Our starting design is a nanobody directed at a nuclear transport factor 2 family protein from Herbidospora.

The target sequence: MDFIELTERAWKANREGDASFYDAYLTDDPVAISPWGVETDRAAILRTFAENENPYTRTDQSEHRVVRLSDTSVVHTARVEIDSERGTMVVHATTTMVLDSSGAWRAAVFQITPVA

The starting nanobody: QVQLVESGGGLVQPGGSLRLSCAASGFTFETDPNYRMGWFRQAPGQGLEAVAAILLGDGSTYYADSVKGRFTISRDNSKNTLYLQMNSLRAEDTAVYYCAAKDVGKGGFGPFFQYWGQGTLVTVSS

The two are predicted to dock like this:
């Protein structure tokens, strides 16, 4: 599995508001964490992608790291530079992914931390 | 239409204080608890930095490490106005400060807010 490519597709889906991608990508009990709080309601998480009223214009990942925890679990981290009409912000993003019984890798936990 | 208008910027000496205000319209602090309000800043040639935020529903706050203990975010629901009290100002606080608002149920996942003011300049200089 190319975890870098998978997370690139996820960031593209985020900036484009592609809720269908995230409905397939998220596990049944996902956790989304940002400086603003923790969200564990799957339907609430999906709604944030479906109504993308302030879309990002560009997301660039760098400094990729893949930590393999087991044959069925990995953690990906990256630095992500995010552009919008208002400027550029940088975060460190962490995604915990698990292999499901169908052979698909799915995101269980997603967290961002702003880089000053 | 959500609109945000900042005021209160200006020139101040190091160690001084300023209070920024942000008048909001298009939603009501009292009746729309799912909005998060915040202050962002951008120094010349720098990226955008989140400074402070408050969730209108429960009053929970966020502060960047660079401003903790010096800046205080607050609001007056009767005036539909957000404030940033800036104390012990330093040269590195020089920036354009933007008021911003986010409907927490929208806008994808990330650090940016949906609605932005025009900005107000704060200059900290001798």
């Amino acid at each position: 599995m190319d975890f870098i490519e998978l997370t690139e597709r996820a960031w593209k889906a985020n900036r484009e508001g592609d809720a269908s991608f995230y409905d397939a990508y998220l596990t049944d009990d996902p956790v989304a964490i940002s400086p603003w709080g923790v969200e564990t309601d799957r339907a609430a998480i999906l709604r944030t992608f479906a109504e993308n009223e302030n879309p990002y214009t560009r997301t660039d990942q760098s400094e990729h790291r893949v930590v393999r925890l087991s044959d069925t679990s990995v953690v990906h981290t990256a630095r992500v530079e995010i552009d919008s009409e208002r400027g550029t912000m940088v975060v460190h993003a962490t995604t915990t992914m698990v292999l499901d019984s169908s052979g698909a890798w799915r995101a269980a936990v997603f967290q961002i931390t702003p880089v000053a | 239409q959500v609109q945000l208008v900042e005021s209160g910027g200006g020139l101040v000496q190091p160690g001084g204080s300023l209070r920024l205000s942000c008048a909001a319209s298009g939603f009501t602090f009292e009746t729309d608890p799912n909005y998060r309000m915040g202050w962002f800043r951008q120094a010349p040639g720098q990226g955008l930095e989140a400074v402070a935020a408050i969730l209108l529903g429960d009053g929970s706050t966020y502060y960047a490490d660079s401003v903790k203990g010096r800046f205080t975010i607050s609001r007056d629901n009767s005036k539909n106005t957000l404030y940033l009290q800036m104390n012990s100002l330093r040269a590195e606080d020089t920036a354009v400060y933007y008021c911003a608002a986010k409907d927490v149920g929208k806008g994808g996942f990330g650090p940016f807010f949906q609605y932005w003011g025009q900005g107000t300049l704060v200059t900290v200089s001798s």

All structures and outcomes here are computed rather than measured, so real binding may differ. Residues are numbered sequentially along each chain, not by an antibody scheme.

The nanobody meets the target mainly through CDR3. Its Phe109 rests on a largely hydrophobic patch of target strands, while its Pro111 and Phe112 lie against target Tyr56, Ile82 and Met89. Binder residues from all three CDRs, Arg36, Ala53, Tyr62 and Phe113, gather around target Trp36, and the framework leans on target Arg86 and Met89. Each trial is built on and compared with the best design so far, which we'll call the template.

## Trial 1: Position 109

We begin in CDR3 with Phe109→Asn, and predicted binding is weaker. The phenyl ring lies against target Ala32, Ile33, Ser34, Phe49, Phe110 and Ile112. Asparagine only grazes this patch, and the backbone hydrogen bonds to target Asn14 and Tyr56 disappear. A small polar amide is probably a poor substitute on so greasy a surface.

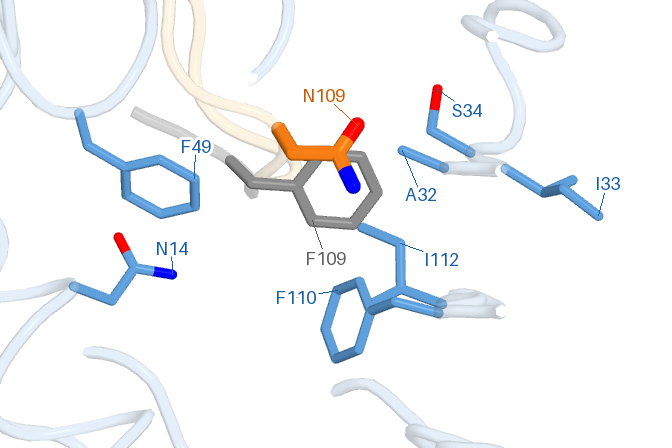
Phe109→Asn, with the old side chain in gray, the new in orange, and target residues including Phe49, Phe110 and Ile112 in blue. Dashes in these pictures mark polar contacts in a single prediction; the text follows the consensus of the predictions, so the two can differ.

## Trial 2: Position 114

Gln114→Tyr, also in CDR3, brings a predicted loss. Glutamine hardly reaches target Glu53, whereas tyrosine settles against it. But that glutamate loses its salt bridge with binder Lys106 and its hydrogen bond with binder Tyr115. The new packing seems not to repay the polar interactions given up.

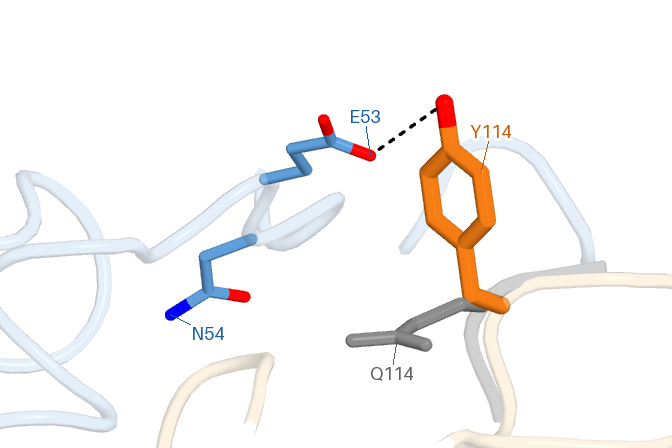
Gln114→Tyr beside target Glu53 and Asn54.

## Trial 3: Position 112

With Phe112→Glu in CDR3, predicted binding is far weaker. Phenylalanine covers a surface that includes target Tyr56, Ile82 and Met89. The variant cannot be placed reliably, so its contacts are unknown, but burying a charge among those side chains would likely be costly.

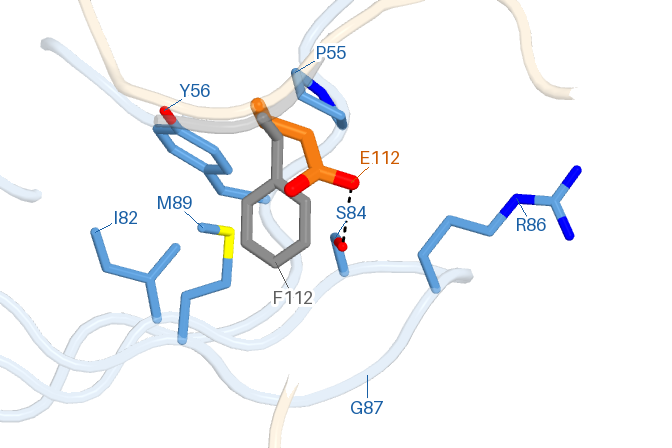
Phe112→Glu with target residues including Tyr56, Ile82 and Met89.

## Trial 4: Position 62

Moving to CDR2, Tyr62→Leu gives a predicted loss. Tyrosine touches both Pro35 and Trp36 in a target loop, while leucine keeps only Trp36, suggesting that a flat ring spans the pair better. Elsewhere, binder Pro111 gains a backbone hydrogen bond to target Trp36, and binder Lys106 loses its salt bridge.

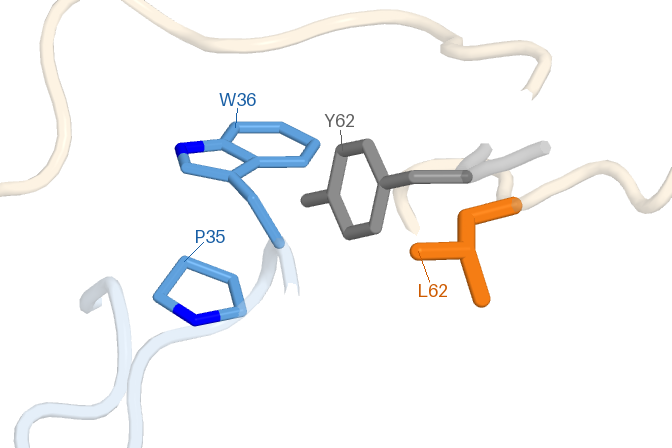
Tyr62→Leu next to target Pro35 and Trp36.

## Trial 5: Position 53

Staying in CDR2, Ala53→Lys produces a large predicted loss. Alanine's methyl group sits against target Trp36, and with lysine no dependable binding arrangement emerges. A long, charged side chain may be hard to accommodate beside that ring.

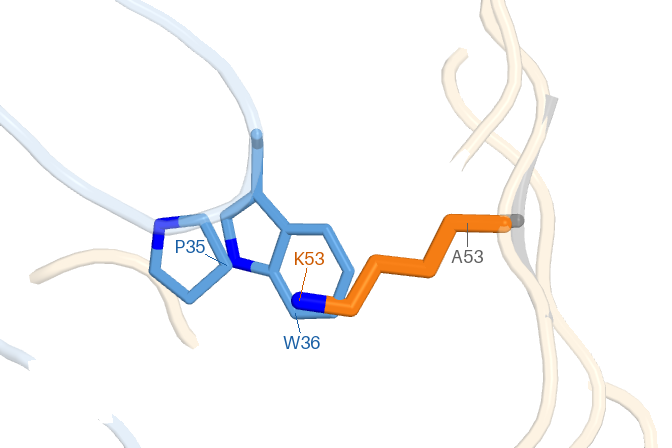
Ala53→Lys, laid onto the template's pose, near target Pro35 and Trp36.

## Trial 6: Positions 62 and 105

Now we pair Tyr62→Trp in CDR2 with Gly105→Asn in CDR3, and predicted binding is essentially unchanged. Tryptophan keeps tyrosine's contacts with target Pro35 and Trp36. Asparagine, like glycine, only skims target Arg47 and Thr48, and it also brushes Glu51. Binder Lys106 and Gly108 add backbone hydrogen bonds to target Thr48. The mutations could each be neutral or could cancel, and neither is carried forward.

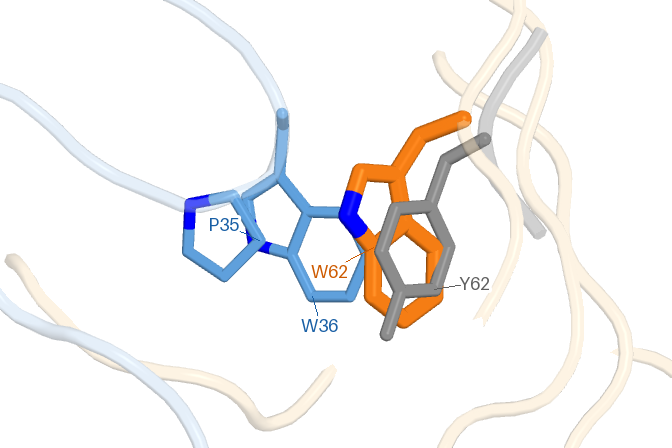
Tyr62→Trp alongside target Pro35 and Trp36.

## Trial 7: Positions 114 and 115

Gln114→Trp and Tyr115→His, at the end of CDR3, together make predicted binding much weaker. In the template, glutamine lightly touches target Glu53 and tyrosine hydrogen-bonds to it. The variant's placement is too uncertain to show what replaces these contacts, or which mutation is responsible.

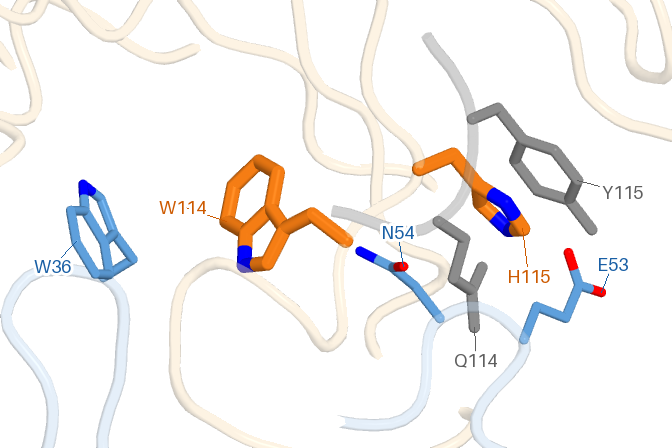
Gln114→Trp and Tyr115→His with target Trp36, Glu53 and Asn54.

## Trial 8: Positions 36 and 112

Arg36→Ile in CDR1 comes with Phe112→Ile in CDR3, and the result is a predicted gain. Binder Ile36 gives up arginine's hydrogen bond to the backbone of target Trp36 but still rests against that residue. Binder Ile112 keeps target Tyr56, Ile82, Ser84 and Met89, trading Gly87 and Thr88 for Pro55.

Nearby, binder Leu48 now reaches target Gly87 and binder Pro111 reaches the target's own Ile112, although binder Phe109 loses its backbone bond to target Tyr56. Compact hydrophobic side chains may let the surfaces settle together, but this trial cannot divide the credit. Both mutations enter the template.

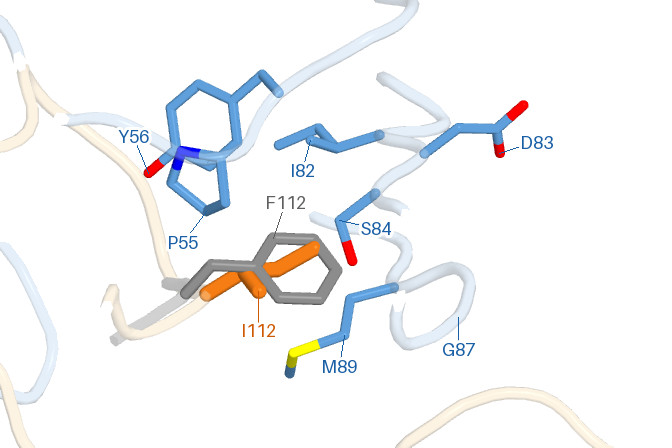
Phe112→Ile among target residues including Pro55, Tyr56, Ile82 and Met89.

## Trial 9: Positions 104 and 112

Combining Val104→Pro with the reversal Ile112→Phe, both in CDR3, leaves predicted binding weaker. Proline, like valine, makes only glancing contact with target Thr48. Phenylalanine regains target Gly87 and Thr88 but lets go of Pro55. Binder Tyr98 and Pro111 also lose contact with target Arg86 and Ile112, respectively. Either mutation could account for the loss.

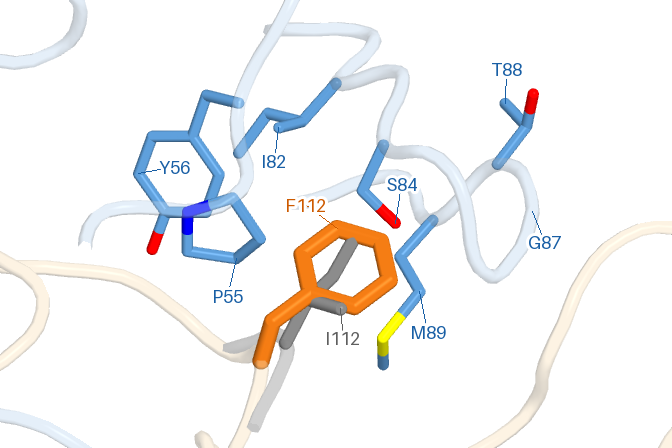
Ile112→Phe with target residues including Pro55, Gly87 and Thr88.

## Trial 10: Positions 111 and 112

The neighboring CDR3 mutations Pro111→Ile and Ile112→Arg cause a large predicted loss. Both original residues press against target Ile82 and Met89, and the variant has no trustworthy pose. Losing proline's backbone constraint could be the cause, as could bringing charge to a hydrophobic patch.

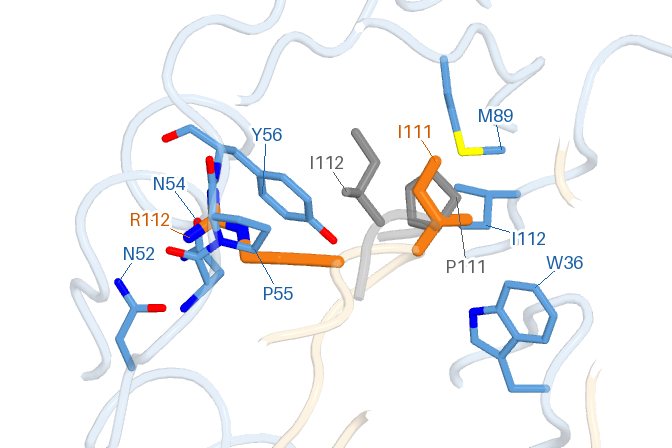
Pro111→Ile and Ile112→Arg, laid onto the template's pose, with target residues including Pro55, Tyr56 and Met89.

## Trial 11: Positions 53 and 108

When Ala53→Thr in CDR2 joins Gly108→Arg in CDR3, predicted binding is far weaker. Threonine still touches target Trp36. Arginine, however, lies against target Glu39, and glycine's backbone hydrogen bonds to target Thr48 are gone. The next two binder residues also lose their bonds to target Asn14 and Tyr56. That suggests an unseated CDR3, though threonine may contribute.

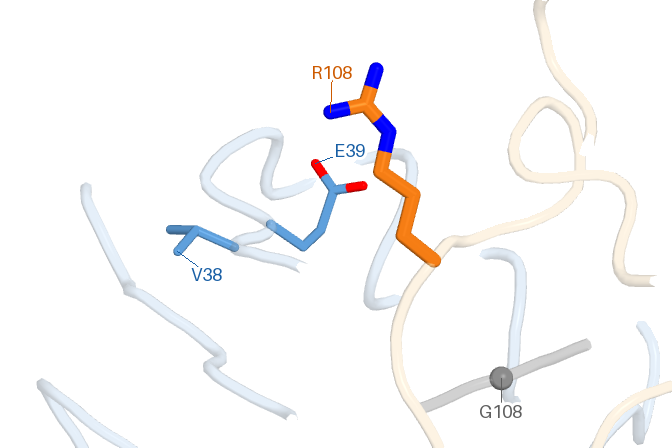
Gly108→Arg near target Val38 and Glu39, with the old binder laid onto the new pose.

## Trial 12: Position 112

Here Ile112→Phe is made alone, and we see a predicted loss. The ring adds target Arg86, Gly87 and Thr88 while dropping Pro55. Meanwhile, binder Leu48, Tyr98 and Pro111 lose target Gly87, Arg86 and Ile112, respectively. This isolates isoleucine as the favored residue in this template, perhaps because it leaves room for other binder residues to pack.

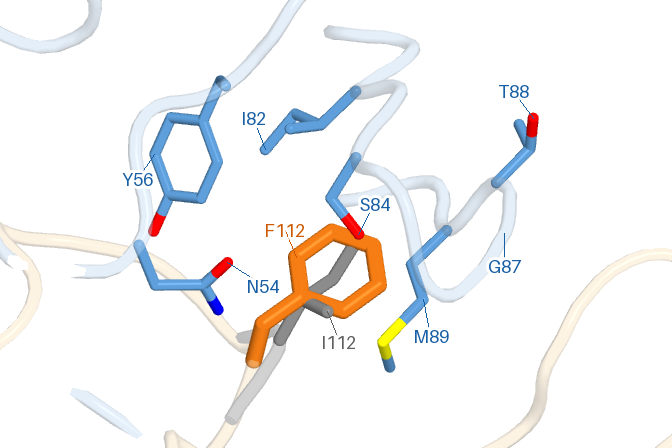
Ile112→Phe amid target residues including Tyr56, Gly87, Thr88 and Met89.

## Trial 13: Position 105

Gly105→Asn, now on its own, makes predicted binding stronger. Where glycine scarcely meets the target, asparagine lies against Arg47 on a target helix and hydrogen-bonds to it, a plausible source of the gain. Binder Leu55 also picks up target Trp36. The Arg47 bond was absent in trial 6, so it seems to depend on the surrounding sequence. Asn105 joins the template.

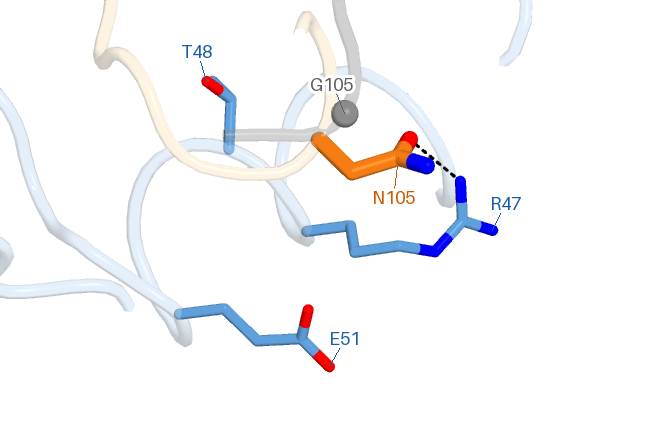
Gly105→Asn beside target Arg47, Thr48 and Glu51.

## Trial 14: Position 62

Back in CDR2, Tyr62→Asp leads to a large predicted loss. Tyrosine's packing against target Pro35 and Trp36 vanishes, and aspartate finds no consistent partner. Binder Leu55 also leaves Trp36, and CDR3's backbone hydrogen bonds rearrange. Taken with leucine and tryptophan, this suggests that the position needs a broad nonpolar face.

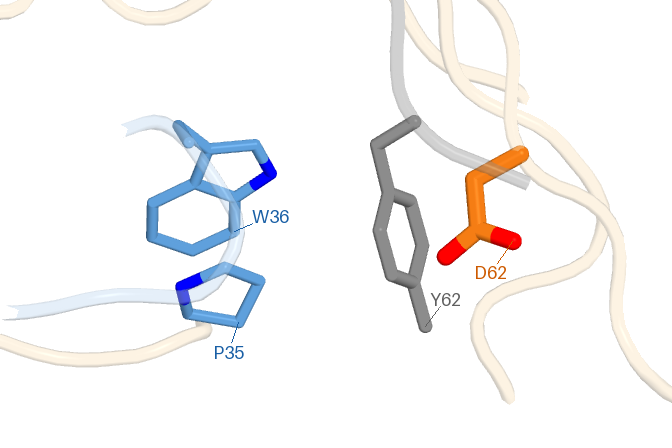
Tyr62→Asp with target Pro35 and Trp36.

## Trial 15: Positions 53 and 110

With Ala53→Trp in CDR2 and Gly110→Lys in CDR3, predicted binding is much weaker. Tryptophan retains contact with target Trp36. Lysine replaces glycine's backbone hydrogen bond to target Tyr56 with bonds to Asn14 and Asn52, plus new packing. But the nanobody shifts, and its framework Leu48 loses target Arg86 and Met89. Added bulk at either position may force that move.

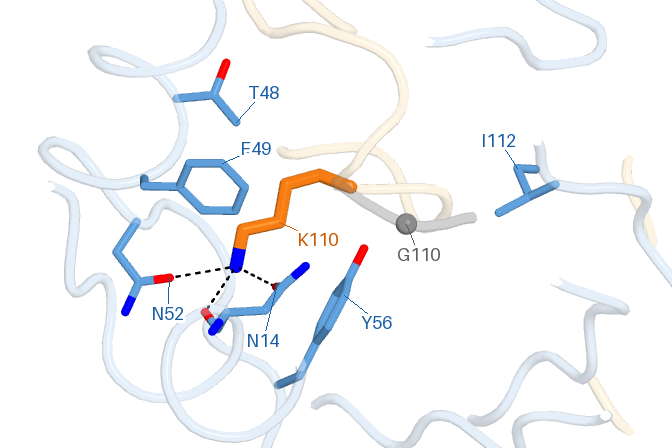
Gly110→Lys among target residues including Asn14, Asn52 and Tyr56.

## Trial 16: Position 107

Gly107→Ile in CDR3 yields a large predicted loss. Glycine's backbone hydrogen-bonds to target Thr48, whereas the variant cannot be positioned with any certainty. A branched side chain may prevent the turn that flexible glycine allows.

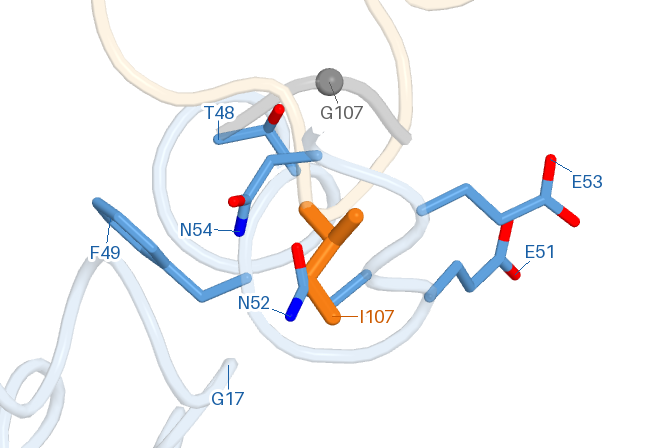
Gly107→Ile, laid onto the template's pose, near target residues including Thr48, Phe49 and Glu51.

## Trial 17: Position 110

Next is Gly110→Asp alone, and predicted binding is far weaker. Glycine bonds to target Tyr56 through its backbone, while aspartate makes hydrogen bonds to target Trp36, Asn54 and Tyr56. Yet binder Tyr98 and Asn105 lose their packing against target Arg86 and Arg47, and binder Val104 loses its bond to target Thr48. As with lysine, local bonds seem to come at the expense of the wider fit.

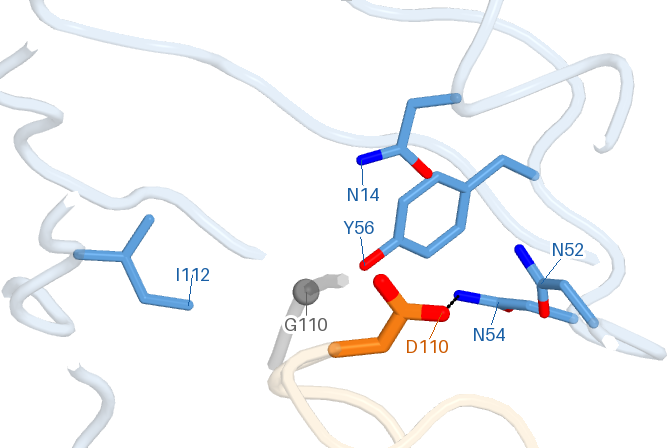
Gly110→Asp with target residues including Asn14, Asn54 and Tyr56.

## Trial 18: Position 111

Pro111→Gln in CDR3 results in a large predicted loss. Proline nestles against target Ile82, Met89 and Val91, and the variant offers no reliable structure to compare. Flexible, polar glutamine presumably supplies neither the nonpolar contact nor the backbone constraint.

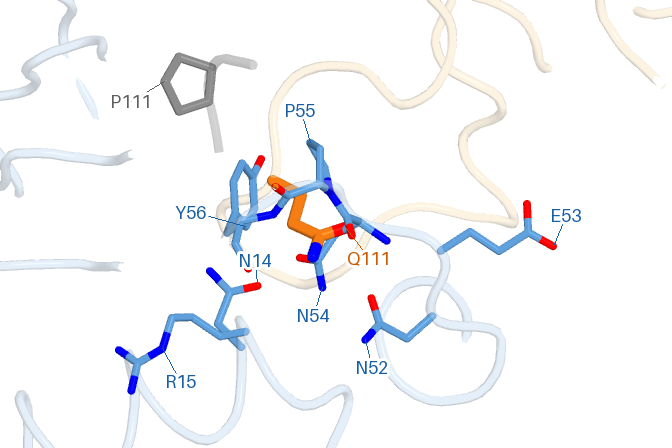
Pro111→Gln, laid onto the template's pose, with target residues including Asn14, Asn54 and Tyr56.

## The final design and what the target favors

The best design overall comes from trial 13 and carries Arg36→Ile, Gly105→Asn and Phe112→Ile. Its predicted binding is far stronger than the starting design's, and its interface is modelled with confidence.

Its sequence: QVQLVESGGGLVQPGGSLRLSCAASGFTFETDPNYIMGWFRQAPGQGLEAVAAILLGDGSTYYADSVKGRFTISRDNSKNTLYLQMNSLRAEDTAVYYCAAKDVNKGGFGPIFQYWGQGTLVTVSS

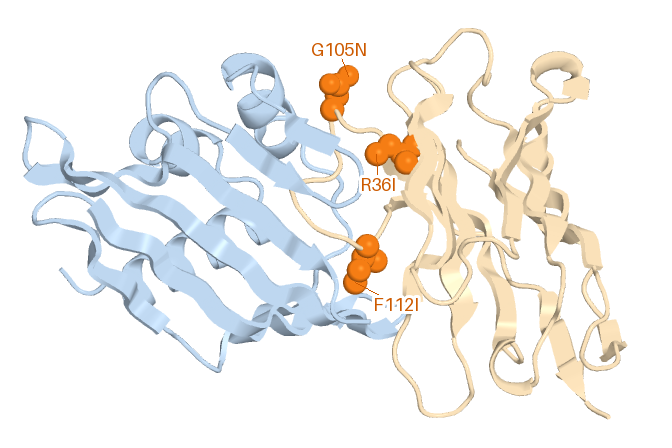
The whole final complex, with the target in pale blue, the binder in pale orange, and the side chains that differ from the start as orange spheres.

So what does this target want? The predictions favor a hydrophobic CDR3 tip against its strands: an aromatic ring at binder position 109, proline at 111, and isoleucine over phenylalanine at 112. Beside them, the binder's framework residues Phe40, Leu48, Tyr98 and Trp116 cover the stretch from target Arg86 to Met89.

Around target Pro35 and Trp36, they favor an aromatic residue at binder position 62 and alanine over lysine at 53. Isoleucine fits at binder position 36, though it is never tested alone. Along the target helix the preference is polar, with binder Asn105 bonding to target Arg47 and the neighboring binder backbone to target Thr48.

The predictions argue against putting polar or charged side chains on the hydrophobic patches, and against large rings at binder position 114. They also favor keeping the binder's glycines at 107, 110 and probably 108, where even a side chain that makes new contacts can unsettle the rest of the interface.